# Substitutions in a minibinder directed at a YbaB/EbfC family protein

The target was a YbaB/EbfC family nucleoid-associated protein from Amycolatopsis.

Target sequence: MNYQDELYHLAREIDAAATAVAQTAQQIEHQPLQVPLPGDLGSITVSGAGELTAVTLDGTVLHQYSADALSRTLLRAIQDAETQAERRRVDTIAAAVTETGLA

Starting binder sequence: MNIITFEFDPDIDYEWLKEKFIEAAKNGDDSAYEYLVALIAFLIAYKGMSEEEAKKMANDLFKEYKELKKEK

Folding the sequences together gives this model.
């Protein structure tokens, strides 16, 4: 096996590993994440990329909250869900890189 | 059990959600509260509002809700 064949095989291995990591990243971005709201209000759902996709509410308890409390609760929950999604994405990609043997 | 789910599409018109809120409020429909919360969540998520801006908008929407009920 000559030097050029060794470089060709290494490049193919690197390309295959990069493709596998990219596929994992794309898959996790499509996996939703549900975060509970306090006070039995319900939950919010974000995409794997952290974008809000749904809000689920228990209408029986909703009327007990002021506008200020609702907005503060929603803001915190949305920010928390975005943080959780980013953390999951980073952790999942790191694990995928480790499995390829490149890190 | 009054569990209601609002699904958001980035292409959903903000004006549609606002119109549903106003319609429900004018009819005295309890769903007005659910539309209000969905509207606040939309503004936070897609308009990049700060906490203070979101609180102000929520209070303005509650005031509008009360005025709309009086017009019934």
């Amino acid at each position: 096996m000559n030097y050029q064949d060794e470089l060709y095989h290494l490049a193919r291995e690197i390309d295959a590993a990069a493709t596998a990591v990219a596929q994992t990243a794309q898959q996790i971005e499509h996996q939703p994440l549900q975060v509970p709201l306090p006070g039995d209000l319900g939950s919010i759902t974000v995409s794997g990329a952290g974008e809000l996709t749904a809000v689920t509410l228990d209408g029986t308890v909703l009327h007990q909250y002021s506008a200020d409390a609702l907005s503060r609760t929603l803001l915190r929950a949305i920010q928390d869900a975005e943080t959780q999604a980013e953390r999951r994405r980073v952790d999942t990609i790191a694990a995928a890189v480790t499995e390829t043997g490149l890190a | 059990m009054n569990i209601i789910t609002f699904e958001f599409d980035p292409d959903i018109d903000y004006e549609w959600l606002k119109e549903k809120f106003i319609e429900a409020a004018k009819n005295g429909d309890d769903s007005a509260y659910e539309y209000l919360v969905a509207l606040i969540a939309f503004l936070i998520a897609y308009k990049g509002m700060s906490e203070e801006e979101a609180k102000k908008m929520a209070n303005d929407l509650f005031k509008e809700y009360k005025e709309l009920k009086k017009e019934k």

All structures and effects described here came from comparing computed models, and none was measured.

## Phe6 to Met

Replacing the binder's Phe6 with Met was predicted to diminish binding, so the starting design remained the template, the best design so far. Phe6, on the binder's first strand, had formed a backbone hydrogen bond with target Val55 and packed against target Leu57. The candidate could not be docked reliably, perhaps because flexible Met supported the strand less well.

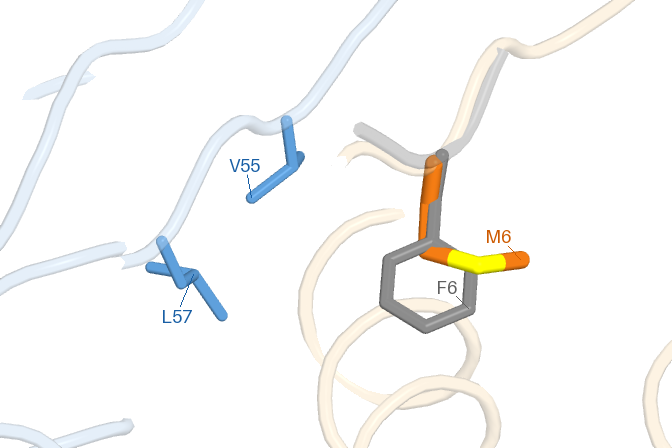
Phe6 to Met beside target Val55 and Leu57, with the old side chain gray, the new one orange and target residues blue. Dashes in these pictures mark polar contacts in a single prediction; the text counts only contacts that most of the models share.

## Phe62 to Arg

Binding was also predicted to diminish when Phe62, in the binder's third helix, became Arg, and the template was kept. The ring had rested on target Ala67, whereas the candidate found no convincing placement. A long, charged side chain was probably a poor partner for that small nonpolar surface.

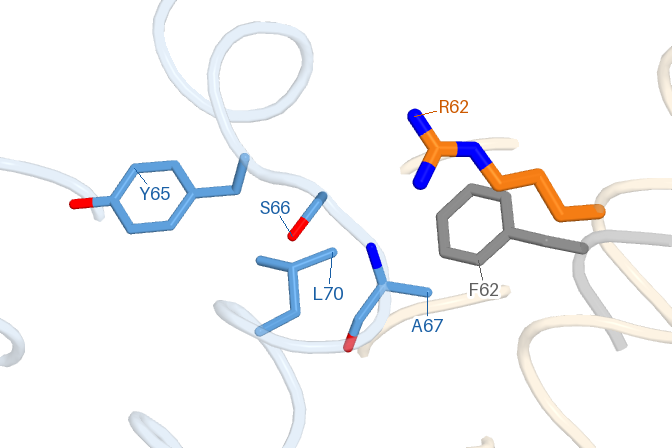
Phe62 to Arg near target Tyr65, Ser66, Ala67 and Leu70.

## Met1 to Ser and Tyr46 to Arg

Together, Met1 to Ser and Tyr46 to Arg were predicted to boost binding, and this candidate became the template. Neither new residue touched the target consistently, although Tyr46, in the second helix, had hydrogen-bonded to the backbone of target Leu52. Binder Ile3 gained packing on target Asp58, while binder Val37 lost it on target Leu70. These shifts did not readily explain the gain, and neither substitution could be credited alone.

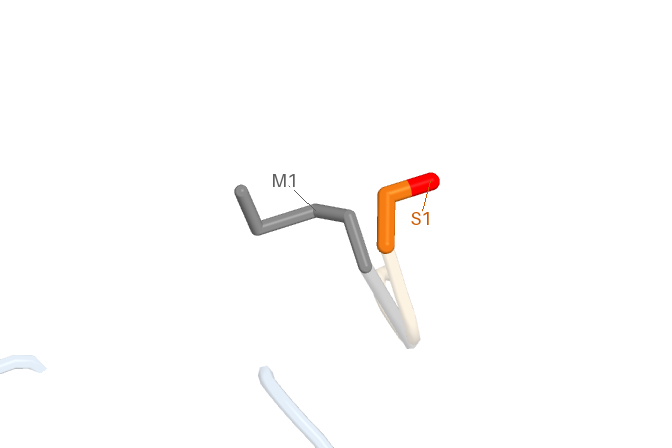
Met1 to Ser, with no target residue near enough to be drawn.

## Phe6 to Ile and Ala45 to Gly

Combining Phe6 to Ile with Ala45 to Gly left predicted binding essentially unchanged, and neither was adopted from this candidate. Ile6 preserved the backbone bond to target Val55 but not the packing on Leu57. Gly45, lacking alanine's methyl group, only grazed target Leu52 and Ile78. New packing of binder Val37, Ile40 and Arg46 on target Leu70, Ser71 and Glu51, respectively, may have offset those losses.

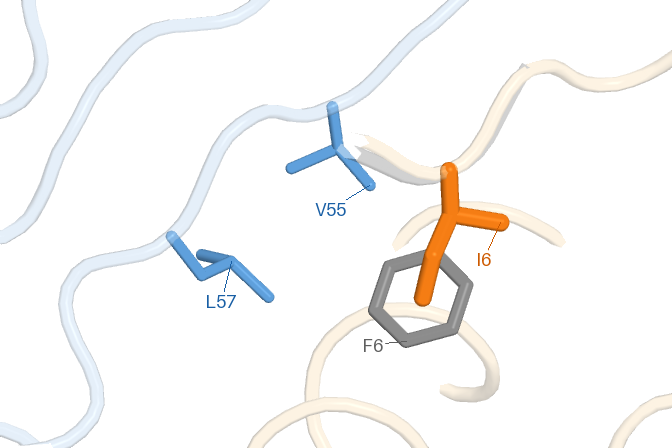
Phe6 to Ile beside target Val55 and Leu57.

## Ile44 to Tyr and Asn59 to Ile

The pairing of Ile44 to Tyr and Asn59 to Ile was predicted to diminish binding sharply and was discarded. In the template, Ile44 of the second helix lay against target Leu75 and Ile78, and Asn59 of the third hydrogen-bonded to target Asp68. No dependable complex emerged. Tyr may have crowded the aliphatic patch, and the Ile side chain could not donate a hydrogen bond, but their contributions were inseparable.

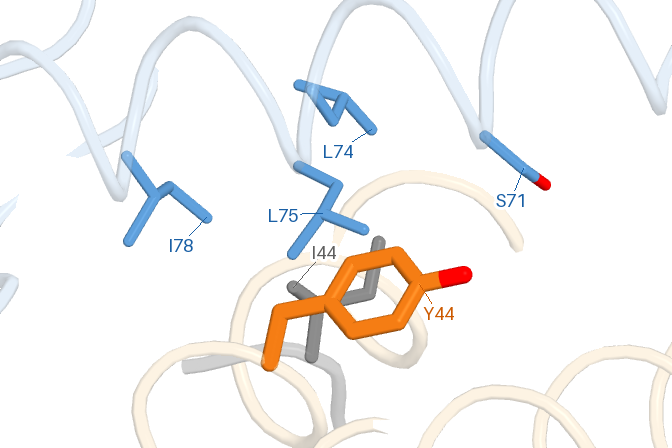
Ile44 to Tyr near target Ser71, Leu74, Leu75 and Ile78.

## Ala41 to Phe and Ala45 to Glu

A large drop in binding was predicted for Ala41 to Phe with Ala45 to Glu, so the template stood. Both alanines belonged to the second helix, Ala41 meeting target Leu74 and Ala45 meeting target Leu52 and Ile78. The candidate's position on the target was unresolved. A bulky ring in a tight space, a carboxylate among hydrophobic side chains, or both could have been responsible.

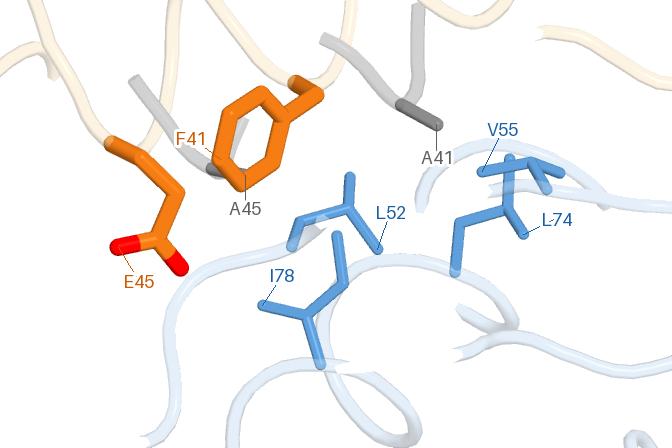
Ala41 to Phe and Ala45 to Glu among target Leu52, Val55, Leu74 and Ile78.

## Ile44 to His and Ala58 to Val

Ile44 to His, made alongside Ala58 to Val, was predicted to diminish binding greatly, and both were dropped. The model offered no trustworthy arrangement of the two chains. His placed a polar ring where Ile had met target Leu75 and Ile78, while Val added bulk where Ala58, in the third helix, had met target Ala67. Either might have kept the helices from seating closely.

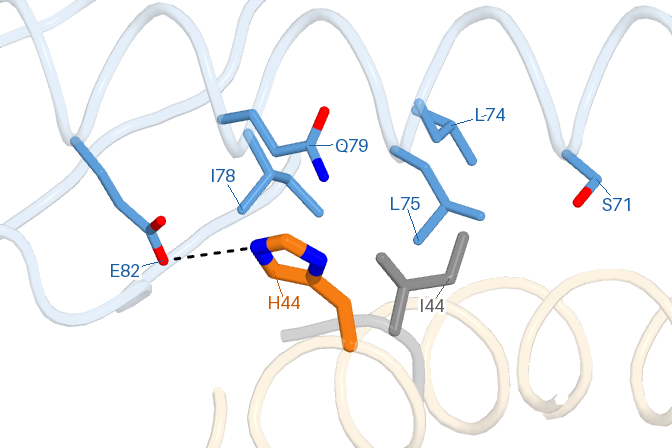
Ile44 to His near target Ser71, Leu74, Leu75, Ile78, Gln79 and Glu82.

## Phe6 to Ile and Glu34 to Gln

The candidate carrying Phe6 to Ile and Glu34 to Gln was predicted to boost binding and replaced the template. Ile6 again kept the backbone bond to target Val55 without packing on Leu57. In the second helix, Gln34 retained glutamate's contacts with target Leu57 and Leu62, reached Gly59, and added a hydrogen bond to the Leu57 backbone. An amide can donate such a bond where a carboxylate cannot, which made Gln34 a plausible contributor, although this substitution was not tested alone.

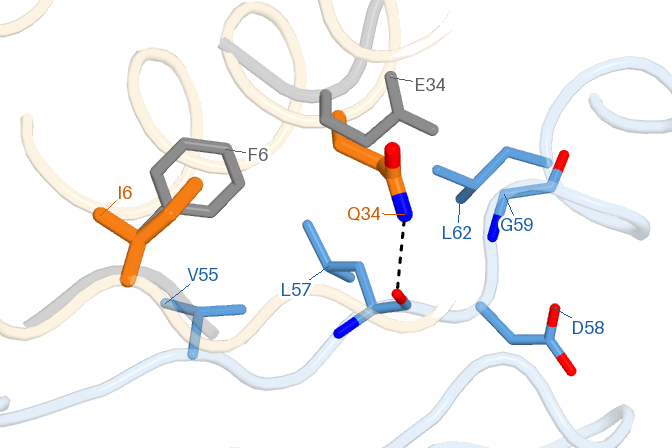
Glu34 to Gln and Phe6 to Ile beside target Val55, Leu57, Asp58, Gly59 and Leu62.

## Ile6 to Glu and Ala58 to Ile

Predicted binding diminished steeply with Ile6 to Glu and Ala58 to Ile, and the template was retained. Without a credible docked structure, the cause remained uncertain. Glu brought charge to the strand position paired with target Val55, and Ile, like Val before it, may have been too large opposite target Ala67.

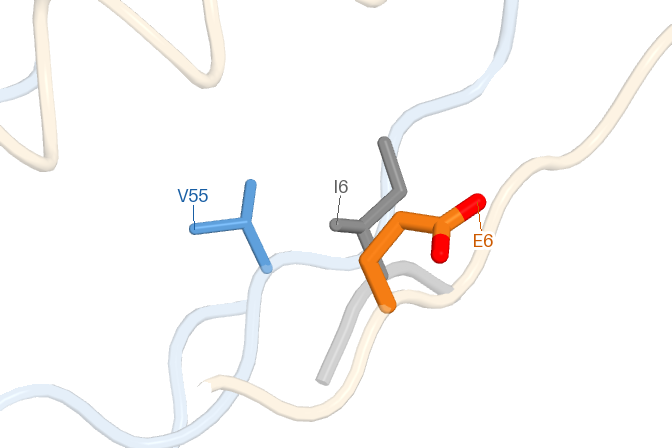
Ile6 to Glu beside target Val55.

## Tyr33 to Leu

On its own, Tyr33 to Leu was predicted to boost binding, and it was carried forward into the template. Tyr33, in the second helix, had packed on target Leu62 and His63 and hydrogen-bonded to the backbone of target Tyr65. Leu kept both packing contacts and gave up the bond. That bond was evidently dispensable, and a smaller aliphatic side chain may have fitted this surface more easily.

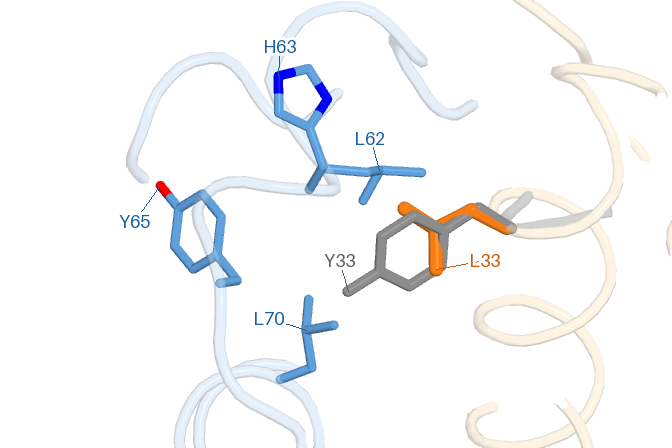
Tyr33 to Leu near target Leu62, His63, Tyr65 and Leu70.

## Thr5 to Val and Gln34 to Phe

Introducing Thr5 to Val with Gln34 to Phe was predicted to diminish binding, and neither was kept. On the strand, Val5 merely packed against target Thr56, to which Thr5 had hydrogen-bonded. Phe34 still covered target Leu57, Gly59 and Leu62 but lost the bond to the Leu57 backbone. Packing on target Leu74 also passed from binder Ala41 to Ile44. Nonpolar contact apparently did not compensate for the missing hydrogen bonds.

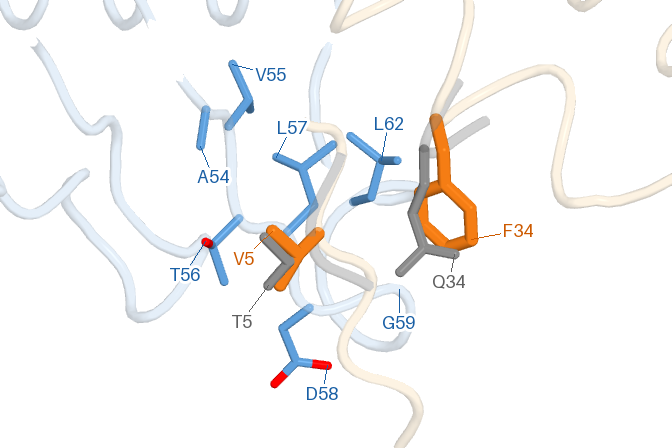
Gln34 to Phe and Thr5 to Val along target residues Ala54 to Gly59 and Leu62.

## Ile6 to Arg and Gln34 to Lys

Ile6 to Arg and Gln34 to Lys were jointly predicted to diminish binding severely, leaving the template as it was. The candidate could not be placed with any certainty. Both substitutions put long, positively charged side chains near the largely nonpolar target Val55 and Leu57, where shedding water would probably have been costly.

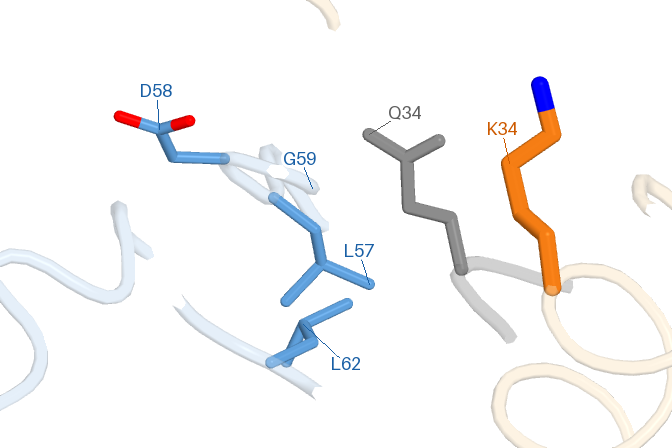
Gln34 to Lys, with the candidate overlaid on the template's pose, near target Leu57, Asp58, Gly59 and Leu62.

## Ile4 to Tyr

The single substitution Ile4 to Tyr was predicted to diminish binding greatly and was not adopted. Tyr4 maintained the strand's backbone bond with target Leu57, but binder Gln34 lost its own bond to that residue. The larger ring may have disturbed the neighboring amide, although this one lost contact might not account for so large an effect.

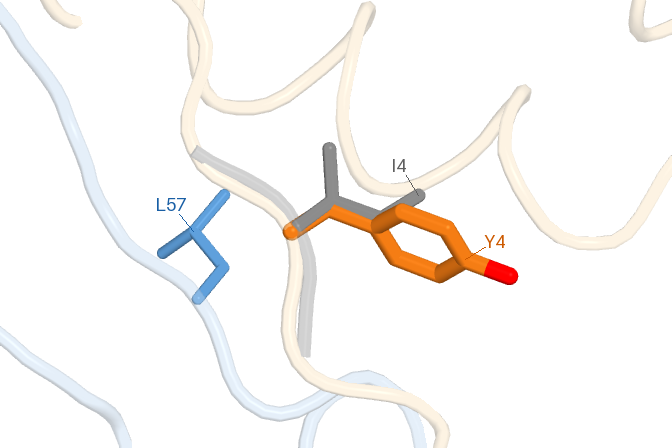
Ile4 to Tyr beside target Leu57.

## Glu51 to Thr

Shortening the binder's Glu51 to Thr brought a steep predicted fall in binding, so Glu was retained. From the third helix, it had packed on target Arg72 and Leu75. Thr reached only Leu75, and binder Asn59 lost its hydrogen bond to target Asp68. Glutamate's length, and possibly its negative charge near Arg72, may have helped hold this helix in position.

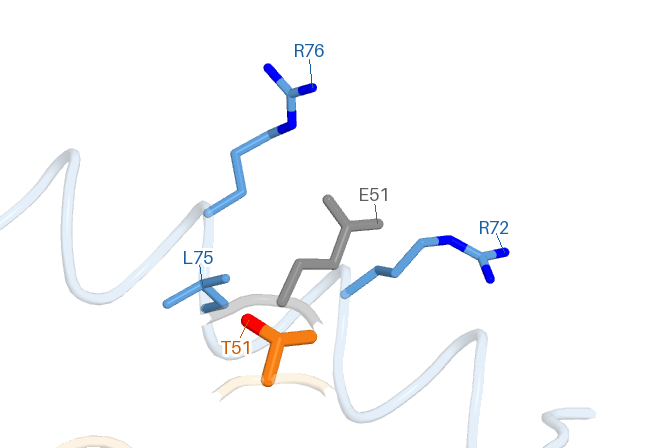
Glu51 to Thr near target Arg72, Leu75 and Arg76.

## Glu7 to Gln and Ile44 to Phe

For Glu7 to Gln with Ile44 to Phe, binding was predicted to diminish sharply, and the template stayed. Strand position 7 only brushed target Thr53 and Ala54 with either side chain. Phe44 kept target Leu75 but exchanged Ile78 for Ser71 and Leu74. Meanwhile, binder Ala41, Ala58 and Asn59 lost their respective contacts with target Leu74, Ala67 and Asp68. This pattern suggested that the ring wedged the helices apart, though an effect of Gln7 could not be excluded.

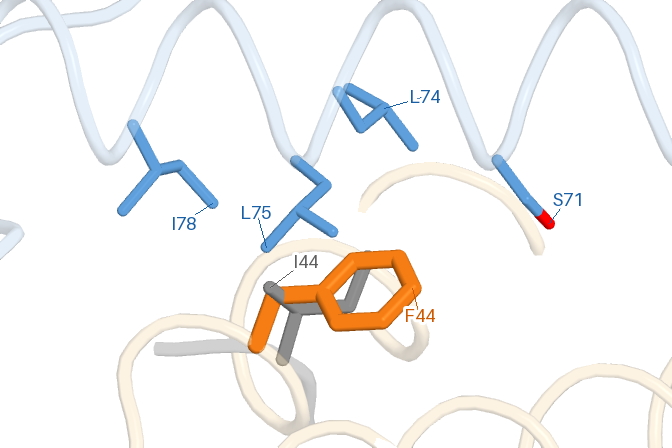
Ile44 to Phe against target Ser71, Leu74, Leu75 and Ile78.

## Gln34 to Met

Changing Gln34 to Met was predicted to diminish binding, and Gln remained. Met packed on target Leu57 but lost the bond to its backbone and the contacts with Gly59 and Leu62, while binder Ile44 gained packing on target Leu74. Because the two side chains are similar in size, this isolated substitution pointed to the value of the amide.

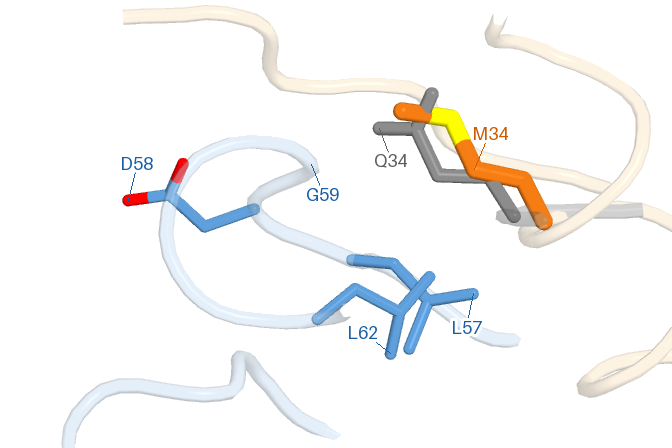
Gln34 to Met near target Leu57, Asp58, Gly59 and Leu62.

## The final design and the target's preferences

The best design carried Met1 to Ser, Phe6 to Ile, Tyr33 to Leu, Glu34 to Gln and Tyr46 to Arg. It was predicted to bind far better than the starting design, through a confidently modelled interface.

Final binder sequence: SNIITIEFDPDIDYEWLKEKFIEAAKNGDDSALQYLVALIAFLIARKGMSEEEAKKMANDLFKEYKELKKEK

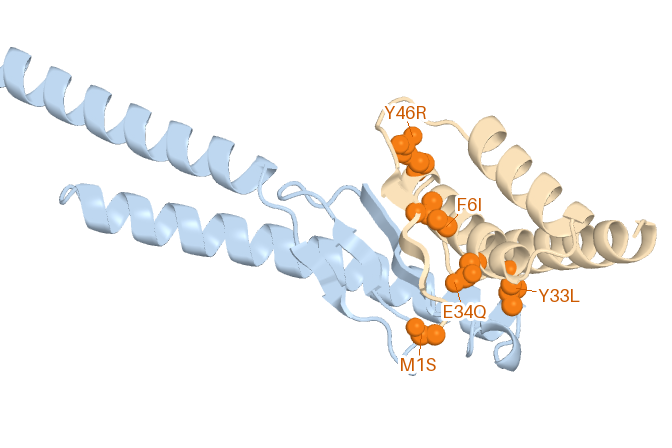
The final complex, with the target pale blue, the binder pale orange and side chains that differ from the start as orange spheres.

The predictions favored a binder strand whose residues 2, 4, 6 and 8 paired by backbone hydrogen bonds with target Gly59, Leu57, Val55 and Thr53. Ile suited positions 4 and 6, Thr5 hydrogen-bonded to target Thr56, and Phe8 covered target Leu52 to Val55. Nearby, the preferred residue at binder position 34 was Gln, whose amide reached the target's Leu57 backbone.

On the second helix, the models favored compact nonpolar side chains: Leu33 against target Leu62 and His63, and Val37, Ile40, Ala41, Ile44 and Ala45 across the hydrophobic surface around target Leu70, Leu74, Leu75 and Ile78. On the third, they favored Glu51 beside target Arg72, Asn59 bonded to target Asp68, and Ala58 and Phe62 against target Ala67.

The predictions argued against Tyr at binder position 4, Met at 6 or 34, Thr at 51 and Arg at 62. Less certainly, since these appeared only in pairs, they disfavored rings at 34, 41 and 44, branched side chains at 58, charge at 6 and 45, and nonpolar replacements for Thr5 and Asn59.